# Mutating a minibinder against tRNA-specific adenosine deaminase

The target is tRNA-specific adenosine deaminase from the Terrabacteria group.

Target sequence: MICLNEKHIQYMQLALEEARAAFKLGEVPIGAVIVIGDDVVARAHNMKEQWKDATAHAELVAIKEAVQKLGHWRYLKDAALYVTIEPCPMCAGAMVQSRIEKVVYGAADPKAGAMGSLMNLAQDPRLNHRVEVVAGVLEEECSELMKEFFRRLRK

Starting binder: NIRTIAREYLRELEASGQSPEEYYMAFVFSYGYDYYDFGPLLSEEDNEAIDDFEDAADAGDDDAVVAAARRLAQ

Here is the predicted structure of the unmutated complex.
């Protein structure tokens, strides 16, 4: 069977396409997609500079797009969110609030990551919802894009 | 500030149990986010040290990675 890992790779490739779009806009190249069943219900990337909105992270934009398409945040209960870089505390909290079932991320963020690196809001027992975490899907590709962006930004 | 980032990298590296090259992404994210938010306030010397850091990490030269981080931390 096409195993769950191969589906994760396919959806992470779509998130990487979004990340590359952000790169071209001069945005930190992070991309996200939201999937329910086999349907991609939202695709987004970082828009912090374009929208002059410090909270316009790929994950949050994707959640808002999905809710608008589906009609309510409650419909995300069966959703998987694919994101190229480990979510920060803001986006991890947004996933808990939105009752997202699963997050799949590419590369860890040792300095801002809130799903295993600095803390783990996905599995904090004090919260009233748990998000399943799958890490490391296309990890090298996701991290190389970030490295390339920050190198070019300095030059 | 790049000095603070470099000092944090060196401190956290020791606690992480990873090689300098394996923990390199911690520096990349710390420095990259600050540079993106606050712009290019780096001296030519600091830029050179960051170039050496990046080159060393790409080469897998752990001693050179640590040496570049120490230059930035001063």
């Amino acid at each position: 069977m096409i195993c769950l890992n191969e589906k994760h790779i396919q959806y992470m490739q779509l998130a990487l396409e979004e990340a590359r779009a952000a790169f071209k806009l001069g945005e930190v190249p992070i991309g996200a997609v939201i999937v329910i069943g086999d349907d991609v219900v939202a695709r987004a990337h970082n828009m912090k500079e374009q929208w002059k909105d410090a909270t316009a992270h790929a994950e949050l934009v994707a959640i808002k797009e999905a809710v608008q398409k589906l009609g309510h945040w409650r419909y995300l209960k069966d959703a998987a969110l694919y994101v190229t870089i480990e979510p920060c505390p803001m986006c991890a909290g947004a996933m808990v609030q939105s009752r997202i079932e699963k997050v799949v991320y590419g590369a860890a963020d040792p300095k801002a990551g809130a799903m295993g690196s600095l803390m783990n809001l996905a599995q904090d027992p004090r919260l009233n919802h748990r998000v399943e975490v799958v890490a490391g899907v296309l990890e090298e590709e996701c991290s190389e894009l970030m490295k390339e962006f920050f190198r070019r930004l300095r030059k | 500030n790049i000095r603070t980032i470099a000092r944090e990298y060196l401190r956290e590296l020791e606690a992480s149990g990873q090689s300098p090259e394996e923990y390199y992404m911690a520096f990349v994210f710390s420095y990259g986010y600050d540079y993106y938010d606050f712009g290019p306030l780096l001296s030519e010397e600091d830029n050179e040290a960051i170039d050496d850091f990046e080159d060393a990490a790409d080469a897998g030269d752990d001693d050179a990675v640590v040496a570049a981080a120490r230059r930035l931390a001063q």

Every structure and outcome here reflects a model's prediction of the interface, not a laboratory measurement.

## Helix 2 and the target loop around Lys111

Step 1 introduces p.Met25Ser, p.Phe29Tyr and p.Gly32Asn into binder helix 2, and predicted binding is reduced. In the parent sequence, the best design so far, Met25 rests against target Ser143 and Lys147, and Phe29 against target Ile85, Asp109, Pro110 and Met146. The variant cannot be placed reliably, perhaps because the added polar groups suit this partly hydrophobic surface poorly.

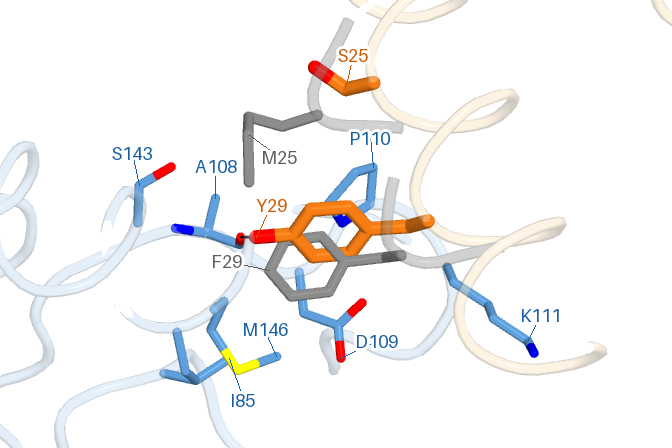
Binder p.Phe29Tyr and p.Met25Ser near target Pro110, Ser143 and Met146, with old side chains gray, new ones orange and target residues blue. Throughout, dashed lines are the polar contacts of just the one model drawn; a bond that most other predictions lack is treated as absent in the text.

Step 2 tries p.Ala26Phe, and predicted binding is essentially unchanged. The ring keeps alanine's contact with target Pro110 but not with target Lys111, which also loses its salt bridge to binder Glu12. The bulk seems tolerated but reaches nothing new, and Ala26 stays.

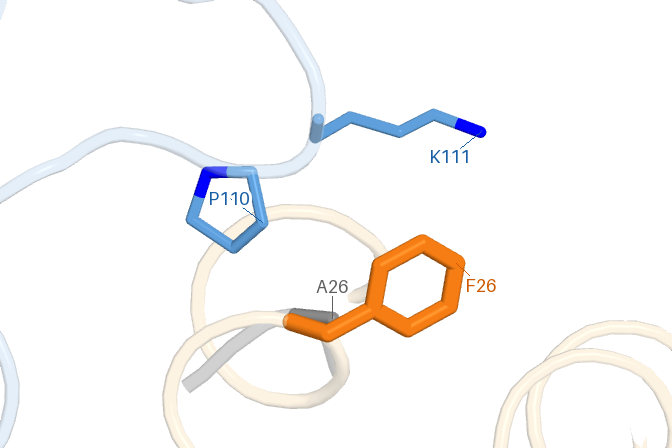
Binder p.Ala26Phe beside target Pro110 and Lys111.

Step 3, p.Tyr33Trp, ranks about the same. Both rings donate a hydrogen bond to target Asp109 and touch target Met146 and Phe150, while tryptophan also reaches target Val28 and Lys111. Losses elsewhere, including binder Glu12's salt bridge, may offset this. Tyr33 stays.

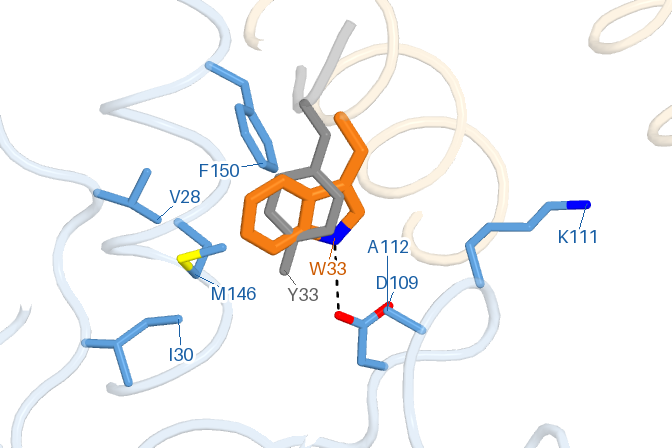
Binder p.Tyr33Trp among target Val28, Asp109, Met146 and Phe150.

Step 4 makes p.Glu12Asp in helix 1, and predicted binding is improved. The shorter acid keeps the salt bridge to target Lys111, while binder Glu8 loses its own. A less flexible side chain may cost less to hold in place, though the contacts do not explain the gain. Asp12 joins the parent sequence.

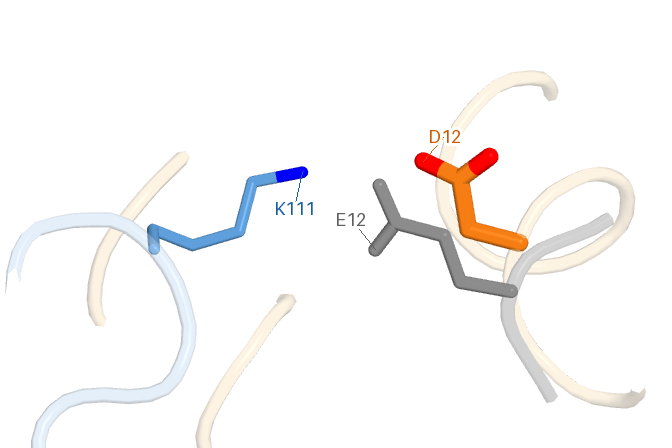
Binder p.Glu12Asp with target Lys111.

## Helices 2 and 3 along the target helix

Step 5 combines p.Met25Ala, p.Ile50Tyr and p.Asp62Pro, and ranks far worse. No dependable complex emerges. Alanine trims the side chain that met target Ser143 and Lys147, tyrosine adds bulk to helix 3 beside target Arg154, and proline may distort helix 4, away from the interface. Any of these could contribute.

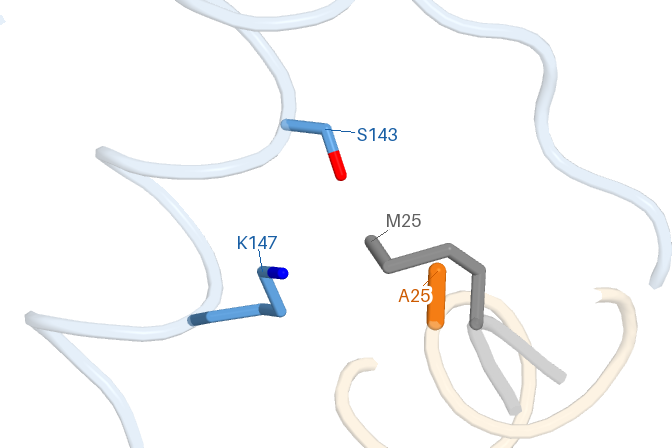
Binder p.Met25Ala near target Ser143 and Lys147.

With p.Asp12Glu, p.Val28Ala and p.Gly32Asn in step 6, computed binding goes down sharply. The binder's position becomes uncertain. Besides undoing step 4, the mutations shrink binder Val28, which lay against target Lys147 and Phe150, and put an amide near that phenylalanine. Poorer hydrophobic packing is a plausible cause.

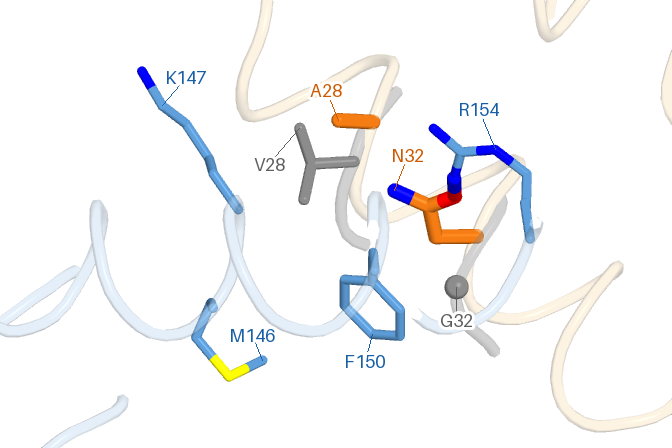
Binder p.Val28Ala and p.Gly32Asn near target Lys147 and Phe150.

Step 7 brings p.Met25Ala, p.Gly32Tyr and p.Tyr35Phe, a set disfavored by the calculation. Position 25 trades target Ser143 and Lys147 for Pro110, and Tyr32 reaches target Val28. Phe35 still touches target Leu153 but lacks the hydroxyl that bonded to its backbone. The losses may outweigh the new contacts.

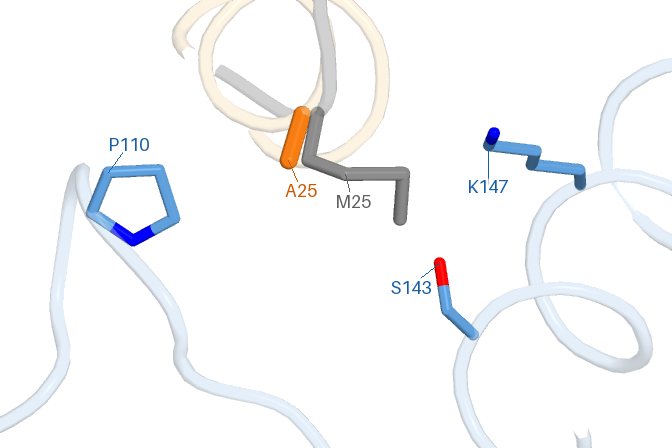
Binder p.Met25Ala with target Pro110, Ser143 and Lys147.

In step 8, p.Glu8Asp, p.Met25Glu and p.Tyr33Phe leave predicted binding greatly reduced. The model finds no convincing arrangement. Binder Glu8 only grazed target Lys111, so likelier causes are the new charge at packing position 25 and removal of the Tyr33 hydroxyl that bonded to target Asp109.

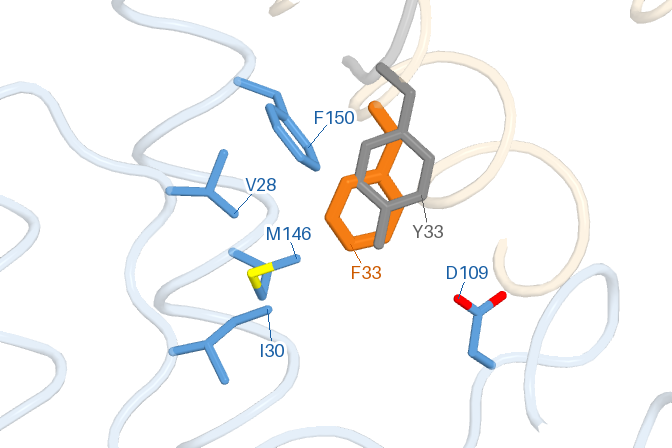
Binder p.Tyr33Phe near target Asp109, Met146 and Phe150.

Step 9 pairs p.Val28Glu with p.Phe29His and is strongly disfavored by the calculation. The original side chains together cover target Ile85, Pro110, Met146 and Phe150. The variant has no trustworthy placement, possibly because burying an acid and a polar ring there means giving up their bonds to water.

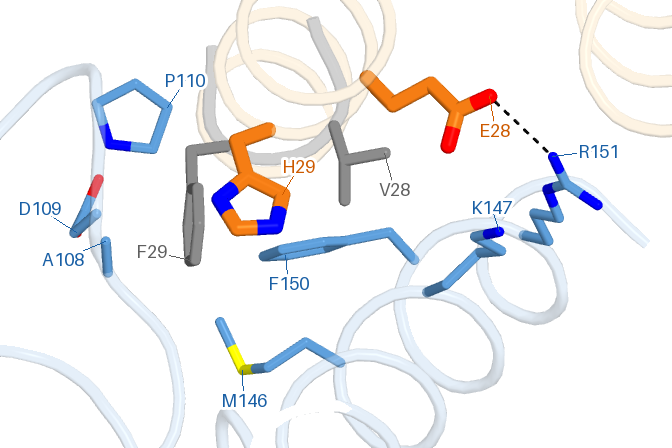
Binder p.Phe29His and p.Val28Glu near target Pro110, Met146, Lys147 and Phe150.

Step 10 tests p.Asn47Tyr in helix 3, and computed binding goes down. Asparagine hydrogen-bonds to target Arg154, whereas tyrosine merely leans on it. Binder Asp12 also loses its salt bridge, and the bridges gained by binder Glu54 and Asp58 apparently do not compensate. A compact polar residue seems to fit better here.

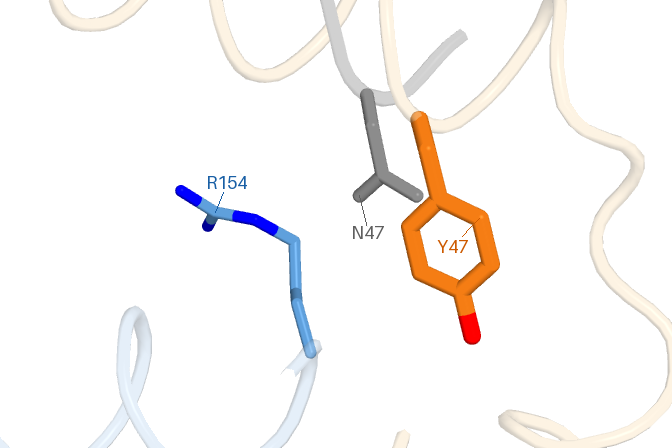
Binder p.Asn47Tyr beside target Arg154.

## The middle of helix 2 and its neighbors

Step 11, with p.Ala26Gln and p.Ser30Gln, ranks far worse. Both small residues sit against target Lys111, and Ala26 also meets target Pro110. No reliable complex is predicted. Since position 26 accepted phenylalanine, size there is an unlikely explanation; polarity at 26 or crowding at 30 may matter more.

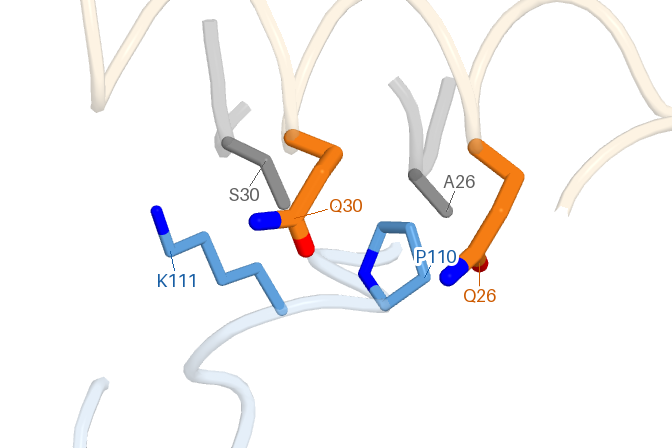
Binder p.Ala26Gln and p.Ser30Gln by target Pro110 and Lys111.

Step 12 introduces p.Gly32Ile and p.Phe53Met, and computed binding goes up sharply. Glycine only brushed target Phe150, but isoleucine nestles among target Val28, Met146, Phe149 and Phe150. Binder Phe27 and Ile50 also gain contact with Phe150. Position 53 makes no lasting target contact before or after, so filling this hydrophobic patch is the likelier cause, though it is not tested alone. Both mutations enter the parent sequence.

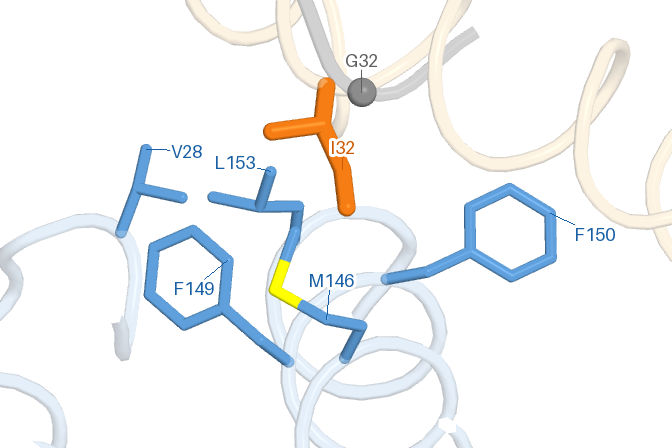
Binder p.Gly32Ile among target Val28, Met146, Phe149 and Phe150.

Step 13 applies p.Thr4Ala, p.Ala15Arg and p.Ile32Ala, and predicted binding is reduced. The two helix 1 positions stay out of steady contact, while Ala32 retains only target Phe149 from isoleucine's partners. This supports the inference that position 32 benefits from a larger aliphatic side chain.

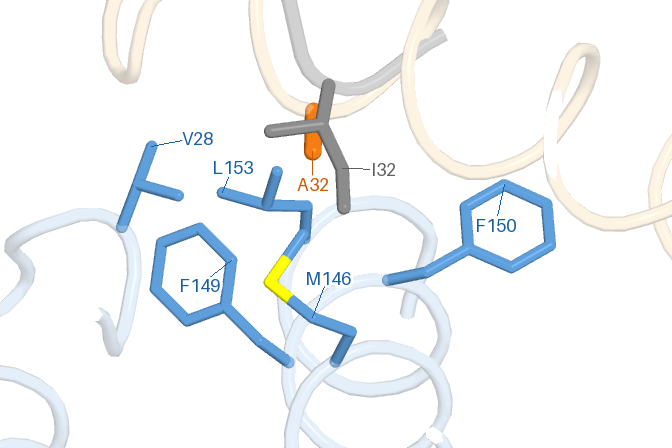
Binder p.Ile32Ala with target Val28, Met146, Phe149 and Phe150.

In step 14, p.Phe27Asn, p.Phe29Met and p.Tyr36Arg are together heavily disfavored by the calculation. They remove rings that met target Phe150, the target surface around Pro110, and target Glu49, respectively. Arginine could in principle pair with that glutamate, but the model cannot settle on a complex. Lost aromatic packing may be responsible.

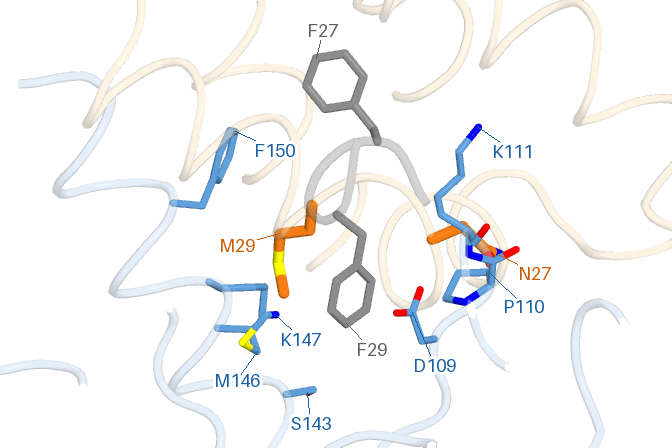
Binder p.Phe29Met and p.Phe27Asn, laid onto the earlier design's pose, near target Pro110, Met146 and Phe150.

Step 15 combines p.Thr4Arg, p.Tyr36Trp and p.Pro40Gly, and ranks better. Tryptophan lies against target Glu49 as tyrosine did, Arg4 has no stable target partner, and loop residue Gly40 gives up proline's faint contact with target Leu153 and Arg154. A broader ring or freer loop might help, but the contacts offer no clear explanation. All three are carried forward.

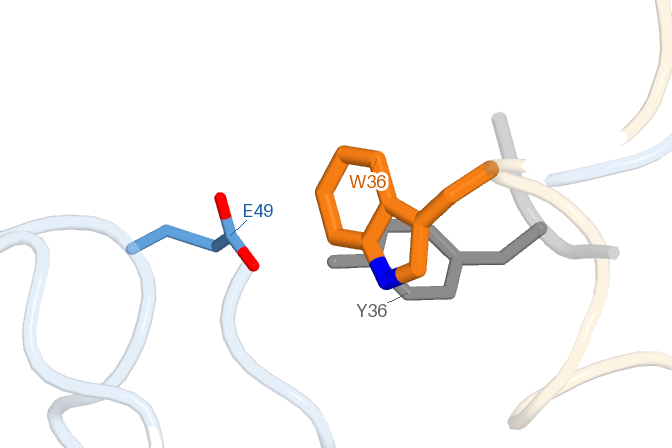
Binder p.Tyr36Trp beside target Glu49, with the old binder laid onto the new pose.

After p.Ala26Val and p.Ile32Val in step 16, computed binding goes down. Val32 still reaches the hydrophobic patch. Val26 loses target Lys111, but so did Phe26 without penalty. Binder Tyr23 and Met25 lose target Pro110 and Ser143, respectively, suggesting a subtle packing shift that cannot be assigned to either mutation.

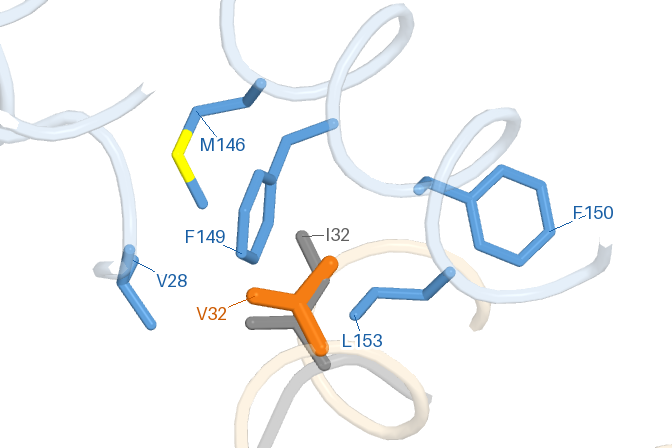
Binder p.Ile32Val among target Val28, Met146, Phe149 and Phe150.

Step 17 makes p.Phe27Tyr and p.Val28Trp, and predicted binding is much reduced. Both original residues touch target Phe150, and the variant's placement is unresolved. Tryptophan may be too large for valine's space, and the tyrosine hydroxyl may lack a partner.

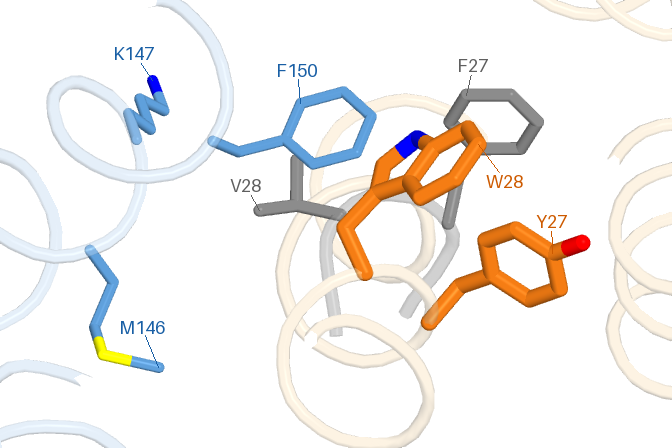
Binder p.Val28Trp and p.Phe27Tyr near target Met146, Lys147 and Phe150.

Step 18 joins p.Met25His, p.Trp36Tyr and p.Ile50Trp, and ranks far worse. His25 leaves target Ser143 and Lys147 for Pro110. Trp50 keeps target Arg154, but it and binder Phe27 and Val28 all lose target Phe150. Tyr36 adds contacts with target Val28 and Lys48, which apparently cannot make up for the lost central packing.

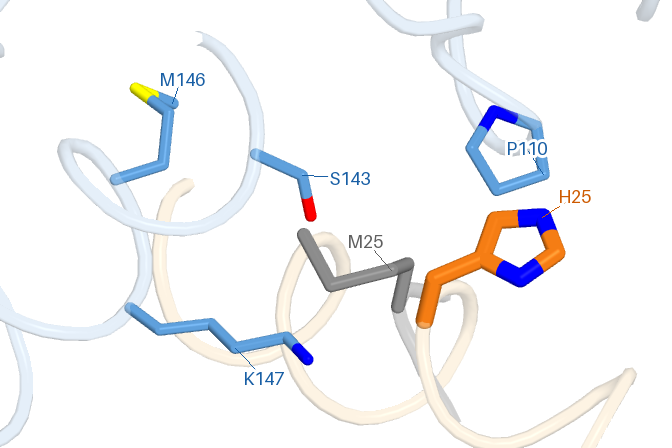
Binder p.Met25His with target Pro110, Ser143 and Lys147.

## The whole interface

The best design comes from step 15 and carries p.Thr4Arg, p.Glu12Asp, p.Gly32Ile, p.Tyr36Trp, p.Pro40Gly and p.Phe53Met. It ranks far better than the start, and its interface is predicted with confidence.

Final binder: NIRRIAREYLRDLEASGQSPEEYYMAFVFSYIYDYWDFGGLLSEEDNEAIDDMEDAADAGDDDAVVAAARRLAQ

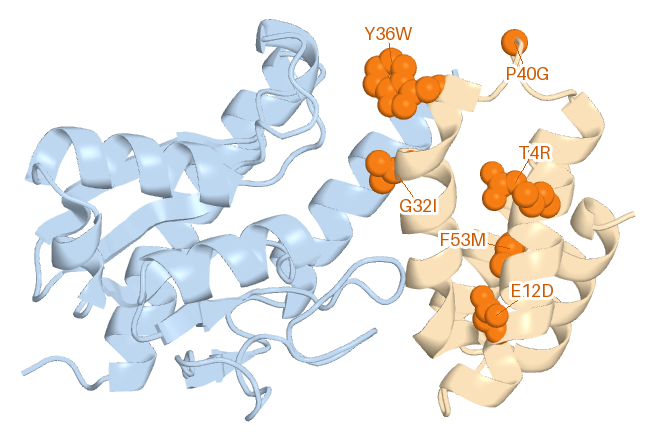
The final complex, with the target pale blue, the binder pale orange and side chains that differ from the start as orange spheres.

The predictions favor a hydrophobic face on binder helix 2, covering the target around Met146, Phe149 and Phe150. That means methionine at 25, phenylalanine at 27 and 29, compact valine at 28 and isoleucine at 32, supported by Ile50 from helix 3. Most of these preferences are inferred from combined mutations.

Around this core, they favor an aromatic hydrogen-bond donor at 33 for target Asp109, a large ring at 36 against target Glu49, and asparagine at 47 for target Arg154. Binder Glu8, Asp51, Glu54 and Asp58 pair with the target's lysines and arginines. Aspartate is preferred to glutamate at 12, although its salt bridge is absent from the final model.

The changes to avoid, by these predictions, are polar or charged residues in the core, side chains trimmed to alanine there, bulky rings at 28 or 50, and glutamines at 26 and 30 together.